The target is a DUF1934 domain-containing protein from Clostridiaceae bacterium, and the binder is a nanobody.

Target sequence: MKKENVSNTMNKSQQVIIHIISEQWVTGQVLEPMKFMTTGLLTHDEKNDEWTVSYDESEATGMTGTKTSLRLTKDGHVHFIRTGSVQMDVLFESGNHFLSQMETPFGLLDISILTNEVKGNLSEQGGELSLGYSLNVPQQEKISTKLNLTVAPKT

Starting binder sequence: QVQLVESGGGLVQAGGSLRLSCTASGRTPGISIMAWFRQAPGKERDRVSAIIISGGSTWYHDSVKGRFTISRDNAKNTVYLQMNSLKPEDTAVYYCAALAFSYLSILGIITYWGQGTQVTVSS

The two are predicted to dock like this:
Amino acid sequence: MKKENVSNTMNKSQQVIIHIISEQWVTGQVLEPMKFMTTGLLTHDEKNDEWTVSYDESEATGMTGTKTSLRLTKDGHVHFIRTGSVQMDVLFESGNHFLSQMETPFGLLDISILTNEVKGNLSEQGGELSLGYSLNVPQQEKISTKLNLTVAPKT
Amino acid sequence: QVQLVESGGGLVQAGGSLRLSCTASGRTPGISIMAWFRQAPGKERDRVSAIIISGGSTWYHDSVKGRFTISRDNAKNTVYLQMNSLKPEDTAVYYCAALAFSYLSILGIITYWGQGTQVTVSS
């Protein structure tokens, strides 16, 4: 039986509506903006004063059975984690080149991410995250992305 | 918008060979992995073999290593599975599948599946 007062640390979660707008470029060609809306959870880690936005992927995103989370760290980074059918762990840190592996039902893929920009402000009332990054996969065209994620309490 | 069409299945005696083909059509930019899966009656779908398109690295399930070979013909947008020394246990529907990076989600992927082709290995 767990104690109520262990470390005085409690994660509080609330249901939120999440809007994602993504703009992408491939070799100088601007692609149609992606707009995506879902419900999810906004979780506050009170001990570290950090916020996490999480949601389930769907057939619309092609990753059914995957949960995605974005944690805004105190020092202004975003820790991006997928679990389930697709697994990955990526740190978005402005100015940094991050190497990671994506676990998929088809195998492991090595990916390279250059982060241009990370901005975020989250509270009990929700808020916004912005990411600018480039995805590089060997012998494929580089994909550059500017993403804006808006979080609002449900109702 | 990728369509995958398999061919080359059929009935073969144990010890025989078959070559499966999978042709990708439609818009195919960004396909990173192509793979073969199989599903026998009453069993879950299993990954048989995969090829990473950049660099050509391959993977094989232990049960098929040394007997099956995956390859790709870039000019034809086609992936092959050469199946040698076939056993009755290889009997299944074989599905071609592809994984691509998606522009529909953050660091997204999308998967495409073919309709499947029956392989039957008789004793």

Every structure and every effect on binding described here is inferred by computation, not observed in an experiment.

The first mutant takes the starting design and changes F to Y at position 101, in CDR3 (positions are counted straight along the chain). The predicted outcome of this change for engagement of the target is a loss, and a large one. F101 lies against the target's M102, L109, I111, L135 and V137, all greasy residues. Y101 keeps only L135 from that set and adds I143. The whole binder also settles differently, and S32 loses its hydrogen bond to the target's Q140. The likely reason is the lost greasy contact, though the shift makes it hard to blame the new hydroxyl itself. The starting design remains the best design so far.

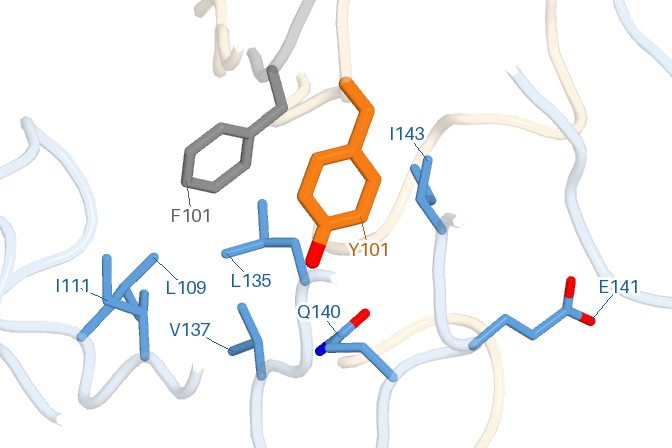
F to Y at position 101, with the old side chain in gray, the new one in orange, and target residues including L109, L135, V137 and I143 in blue. Only one of the repeated predictions is pictured each time, with dashes for its possible hydrogen bonds; a bond that most other predictions lack is treated as absent in the text.

Next comes G to L at position 30, in CDR1. Compared with the best design so far, this change is predicted to enhance affinity for the target. G30 has no side chain and only grazes the target's Q140, whereas L30 rests against I143. Elsewhere, the binder's R27 forms a salt bridge with the target's E32, while F37 trades F106 for P105. A plausible reason is that a greasy side chain now covers a greasy target residue where there was almost nothing. L30 is carried forward.

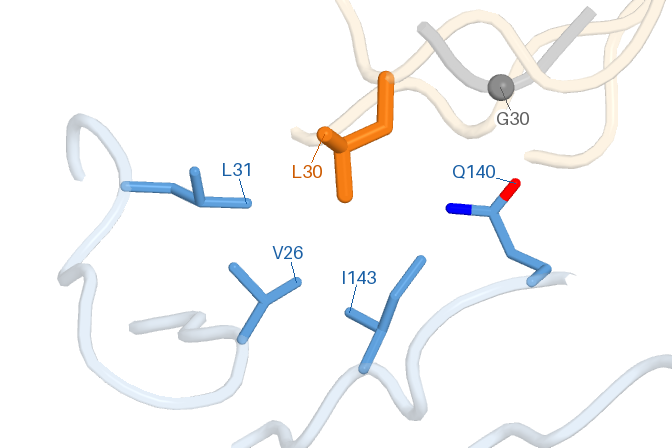
G to L at position 30, with the target's V26, L31, Q140 and I143.

The next mutant carries two changes, I to R at position 33 in CDR1 and Y to Q at position 103 in CDR3. Its modelled affinity increases relative to the best design so far. I33 sits against the target's F106; R33 keeps that contact and adds a side-chain hydrogen bond to the backbone of P138. Y103 only brushes Q24, E32 and M34, while Q103 lies against Q24 and M34 and hydrogen-bonds with the backbone of S22 and E32. Both new side chains can reach polar backbone that the old ones left unused, which may be why the mutant gains, but the two effects can't be separated. Both changes are kept.

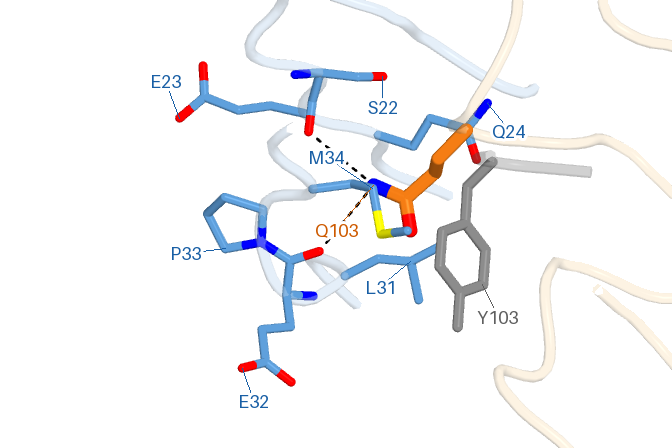
Y to Q at position 103, with target residues including S22, Q24, E32 and M34.

Now L becomes P at position 107, in CDR3. Once this change is introduced, the predicted interaction between binder and target weakens. L107 is buried among the target's F80, M88, V90, F92, I113, Y133 and L135, and its backbone hydrogen-bonds to Y133. P107 touches only M88, I111 and I113, and the backbone bond is gone. The smaller, stiffer proline probably fills this greasy pocket poorly. L107 stays in the best design so far.

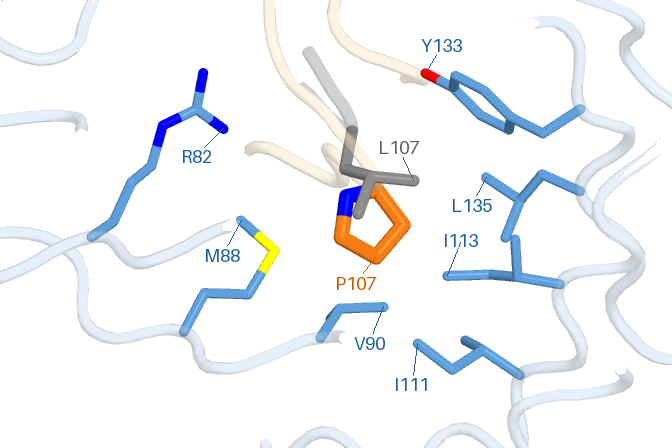
L to P at position 107, with target residues including M88, V90, I113 and Y133.

This mutant combines G to T at position 55 in CDR2 with I to T at position 110 in CDR3. Target binding is preserved, according to the prediction. G55 makes no lasting contact, while T55 sits against the target's Q139 and hydrogen-bonds to it. I110 only skims T61 and G62, while T110 hydrogen-bonds to the backbone of G62. Q103, meanwhile, loses its bond to the backbone of S22. Hydrogen bonds to a target often replace bonds to water, which may be why the new ones add so little. Neither change is carried forward.

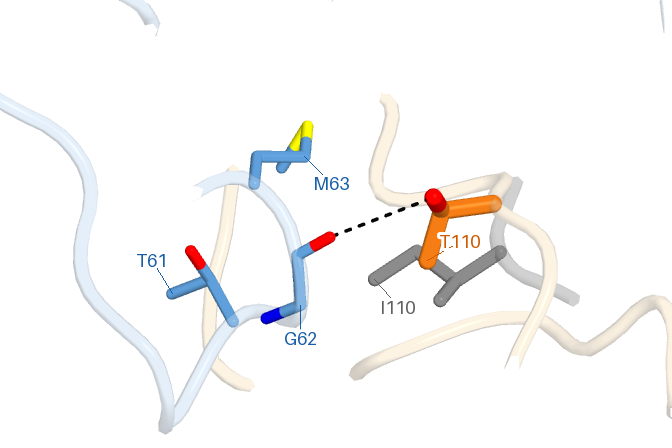
I to T at position 110, with the target's T61, G62 and M63.

Three changes arrive together here: R to W at position 33, S to Q at position 105, and I to V at position 109, the last two in CDR3. Benchmarked against the best design so far, the mutant is predicted to rank lower for binding. W33 still covers the target's F106 but loses the bond to the backbone of P138. S105 makes only glancing contacts, whereas Q105 settles on T61 and M63 and bonds to the backbone of T61. I109 touches M102, I111 and L135; the shorter V109 keeps only M102. The lost contacts at 33 and 109 may outweigh the gain at 105, but no single change can be blamed. The best design so far is unchanged.

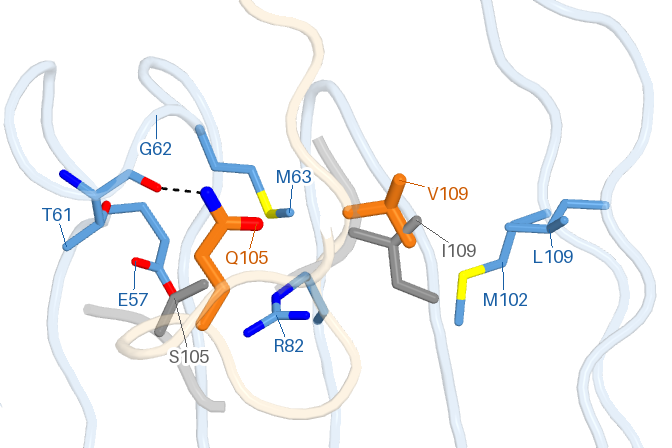
S to Q at position 105 and I to V at position 109, with target residues including T61, M63, M102 and L109.

F to Y at position 101 returns, now on the improved background. The predicted outcome for engagement of the target is no change. Here F101 rests against the target's L135, V137, Q140 and I143. Y101 keeps all of them and adds side-chain hydrogen bonds to the backbone of L135, V137 and E141. On the starting design the same change shifted the binder and lost greasy contacts; here those contacts survive, which probably explains the different result. F101 stays for now.

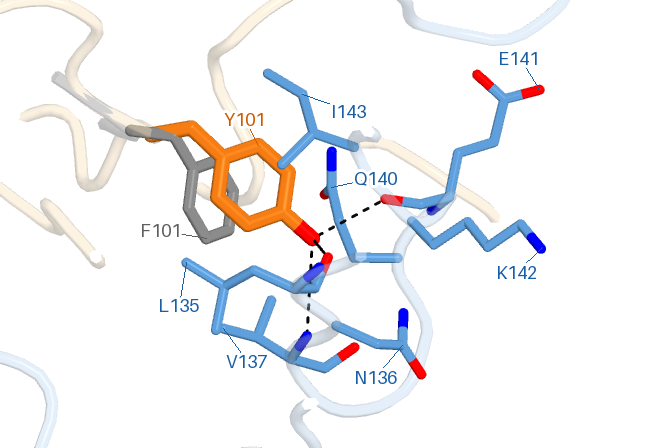
F to Y at position 101 on the improved background, with target residues including L135, V137, E141 and I143.

The next mutant joins P to A at position 29 in CDR1, A to S at position 100 in CDR3, and L to P at position 107. Compared with the best design so far, it is predicted to reduce affinity for the target. P29 makes no lasting contact, while A29 touches the target's L31. Position 100 has no steady contact before or after. P107 again gives up F80, V90, F92, Y133 and L135, along with the backbone bond to Y133. Since this change was also predicted to weaken binding when made alone, it is the likely cause. None of the three is kept.

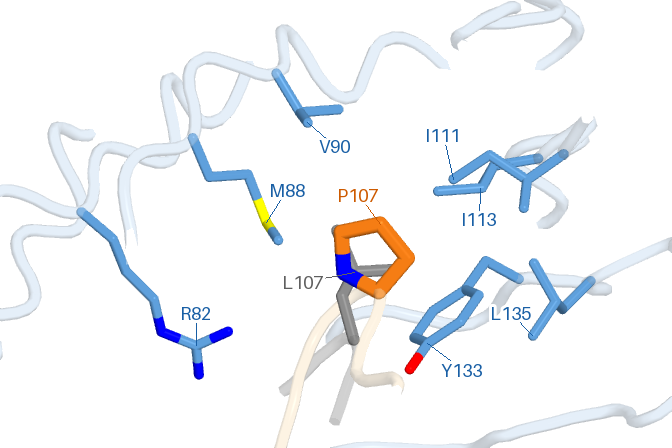
L to P at position 107 in the triple mutant, with target residues including M88, V90, I113 and Y133.

I to R at position 52 in CDR2 is paired with A to S at position 97 in CDR3. Computed affinity is matched to the best design so far. I52 lies on the target's Q139; R52 does too, and adds a hydrogen bond to it. S97 covers F106 just as A97 did. Elsewhere, Q103 loses its bond to the backbone of S22 and L104 loses F36, which may offset the gain. The best design so far stays as it was.

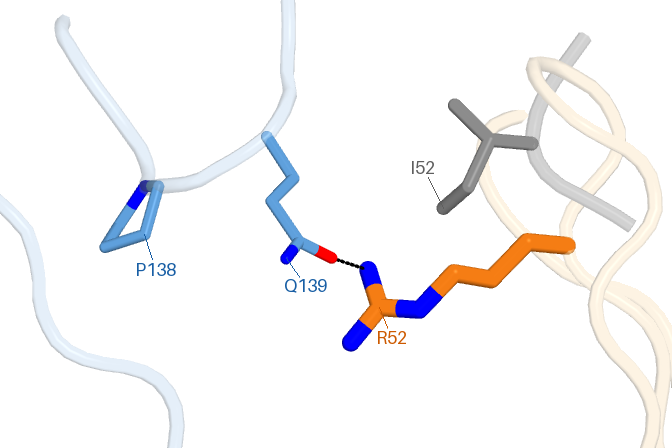
I to R at position 52, with the target's P138 and Q139.

Another triple mutant carries P to A at position 29, F to Y at position 101, and I to K at position 110. Once these changes are introduced, the predicted interaction between binder and target strengthens. Y101 keeps F101's contacts and again bonds to the backbone of L135, V137 and E141. A29 only brushes the target. K110 skims E59, A60, T61 and G62, putting a positive charge near the negative E59, which may help. The Y101 change alone was predicted to be neutral, so the gain probably needs A29, K110 or the combination. All three changes join the best design so far.

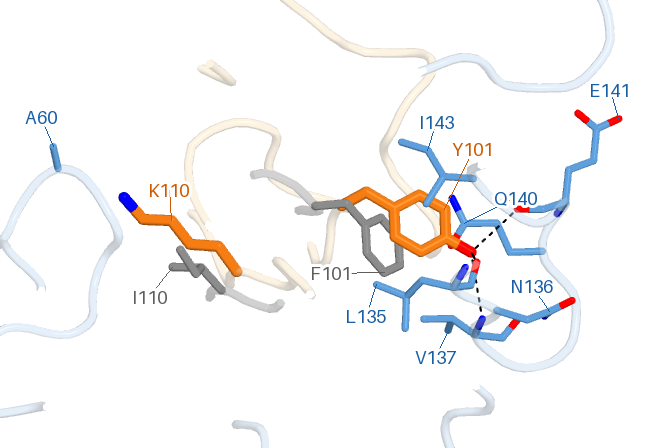
F to Y at position 101 and I to K at position 110, with target residues including A60, L135, V137 and E141.

This mutant changes S to D at position 32 in CDR1 and I to A at position 52 in CDR2. Target binding is diminished, by prediction. S32 touches the target's Q140 and hydrogen-bonds to it; D32 keeps the touch but not the bond. I52 lies on Q139, while A52 only grazes Q140. R33 also loses its bond to the backbone of P138. Alanine is probably too short to cover Q139, but the two changes aren't separated. Both are dropped.

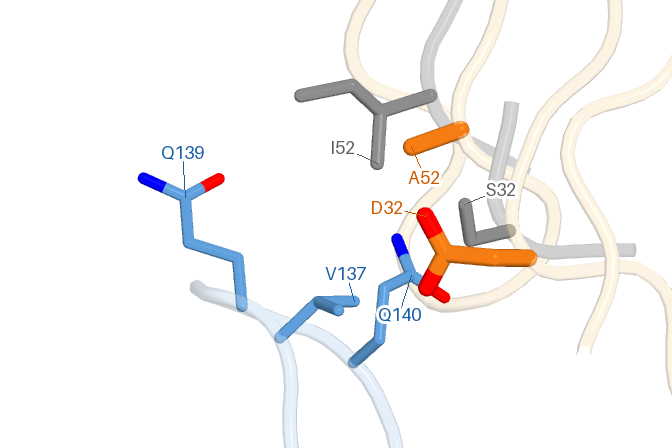
S to D at position 32 and I to A at position 52, with the target's V137, Q139 and Q140.

Here Y becomes D at position 101 and S becomes L at position 105. Benchmarked against the best design so far, the mutant is predicted to rank far lower for binding. Y101 spans L135, V137, Q140 and I143 and bonds to nearby backbone. D101 keeps only I143 and gains a hydrogen bond to Q24. L105 actually adds contact, reaching E57 and M63 as well as T61. A short, negatively charged side chain probably suits the greasy patch around 101 badly, though L105 may contribute. Y101 and S105 remain.

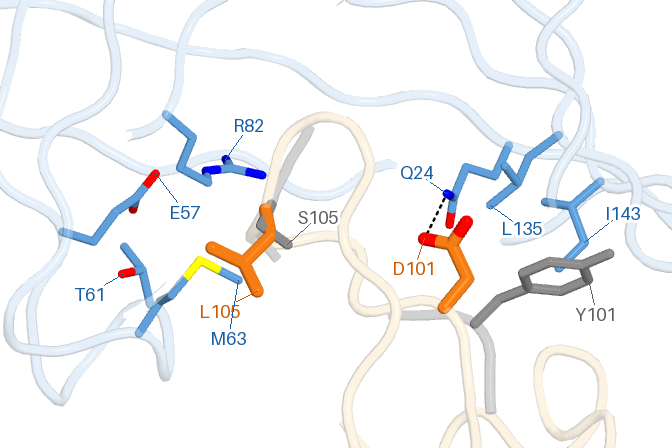
Y to D at position 101 and S to L at position 105, with target residues including Q24, T61, M63, L135 and I143.

S to H at position 105 comes with T to L at position 111, also in CDR3. The predicted outcome for engagement of the target is a large loss. S105 sits on the target's T61; H105 also reaches M63 and bonds to the backbone of T61. T111 sits on P105, and L111 adds F106. Elsewhere, L30 loses its backbone bond to Q140 and W113 loses P105. With more contact at both changed positions, the contacts don't really explain so large a drop. Neither change is kept.

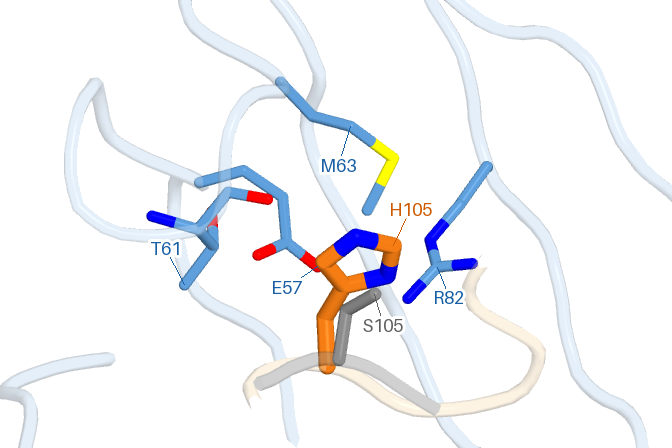
S to H at position 105, with the target's E57, T61, M63 and R82.

Three more changes follow: S to A at position 32, S to D at position 54 in CDR2, and Y to Q at position 101. Compared with the best design so far, they are predicted to preserve affinity for the target. A32 still touches Q140 but loses the hydrogen bond. D54, like S54, only grazes the target. Q101 gives up V137 but keeps L135 and I143, bonds to the backbone of L135, and adds a bond to Q140. Glutamine is polar but uncharged and long enough to keep much of the contact, which may be why it is tolerated. The best design so far is unchanged.

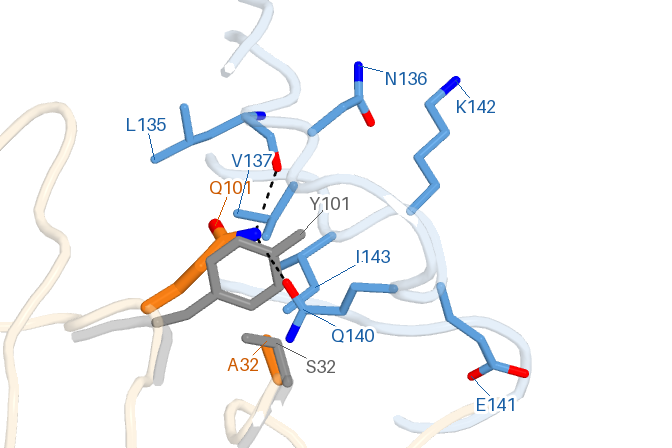
S to A at position 32 and Y to Q at position 101, with target residues including L135, V137, Q140 and I143.

The last mutant changes R to W at position 33 and S to N at position 57 in CDR2. Modelled affinity decreases relative to the best design so far. R33 covers the target's F106 and bonds to the backbone of P138; W33 keeps the aromatic contact but loses the bond. N57 skims Q139 just as S57 did. The loss therefore probably comes from position 33, where tryptophan can't replace arginine's polar reach. R33 stays.

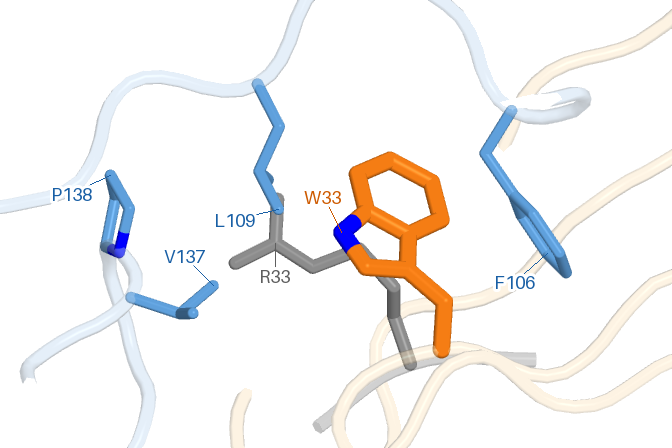
R to W at position 33, with the target's F106, L109, V137 and P138.

The overall best is therefore the mutant that brought in A29, Y101 and K110 on top of L30, R33 and Q103. It is predicted to bind far better than the starting design.

Final binder sequence: QVQLVESGGGLVQAGGSLRLSCTASGRTALISRMAWFRQAPGKERDRVSAIIISGGSTWYHDSVKGRFTISRDNAKNTVYLQMNSLKPEDTAVYYCAALAYSQLSILGIKTYWGQGTQVTVSS

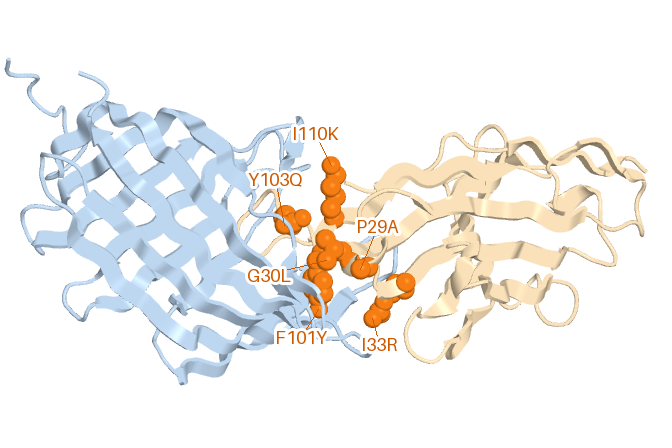
The whole final complex, with the target in pale blue, the binder in pale orange, and the side chains that differ from the start as orange spheres.

What does this target want from a binder? The predictions favor a greasy anchor in CDR3. I106 and L107 reach F80 and Y133, with M88, V90 and F92 also around L107, and proline at 107 is to be avoided. I109 adds greasy contact, and shortening it to valine appeared only in a losing combination.

Around that anchor, the predictions favor side chains that combine reach with polarity. Position 33 suits arginine, which covers F106 and bonds to the backbone of P138; tryptophan looks worse. Position 103 seems to suit glutamine, though it arrived together with R33. Position 101 accepts Y or Q once the binder is well placed, while D looks poor, with some doubt because L105 came with it.

At the edges, leucine at 30 is favored over glycine. Position 52 does well with a side chain long enough to cover Q139, either I or R, and alanine is doubtful. Lysine at 110, near E59, is promising but untested alone. Position 105 is safest left as serine: Q, L and H all gained contact there, yet each came in a mutant predicted to bind worse, always alongside other changes. More contact, then, is not by itself a sign of a better binder.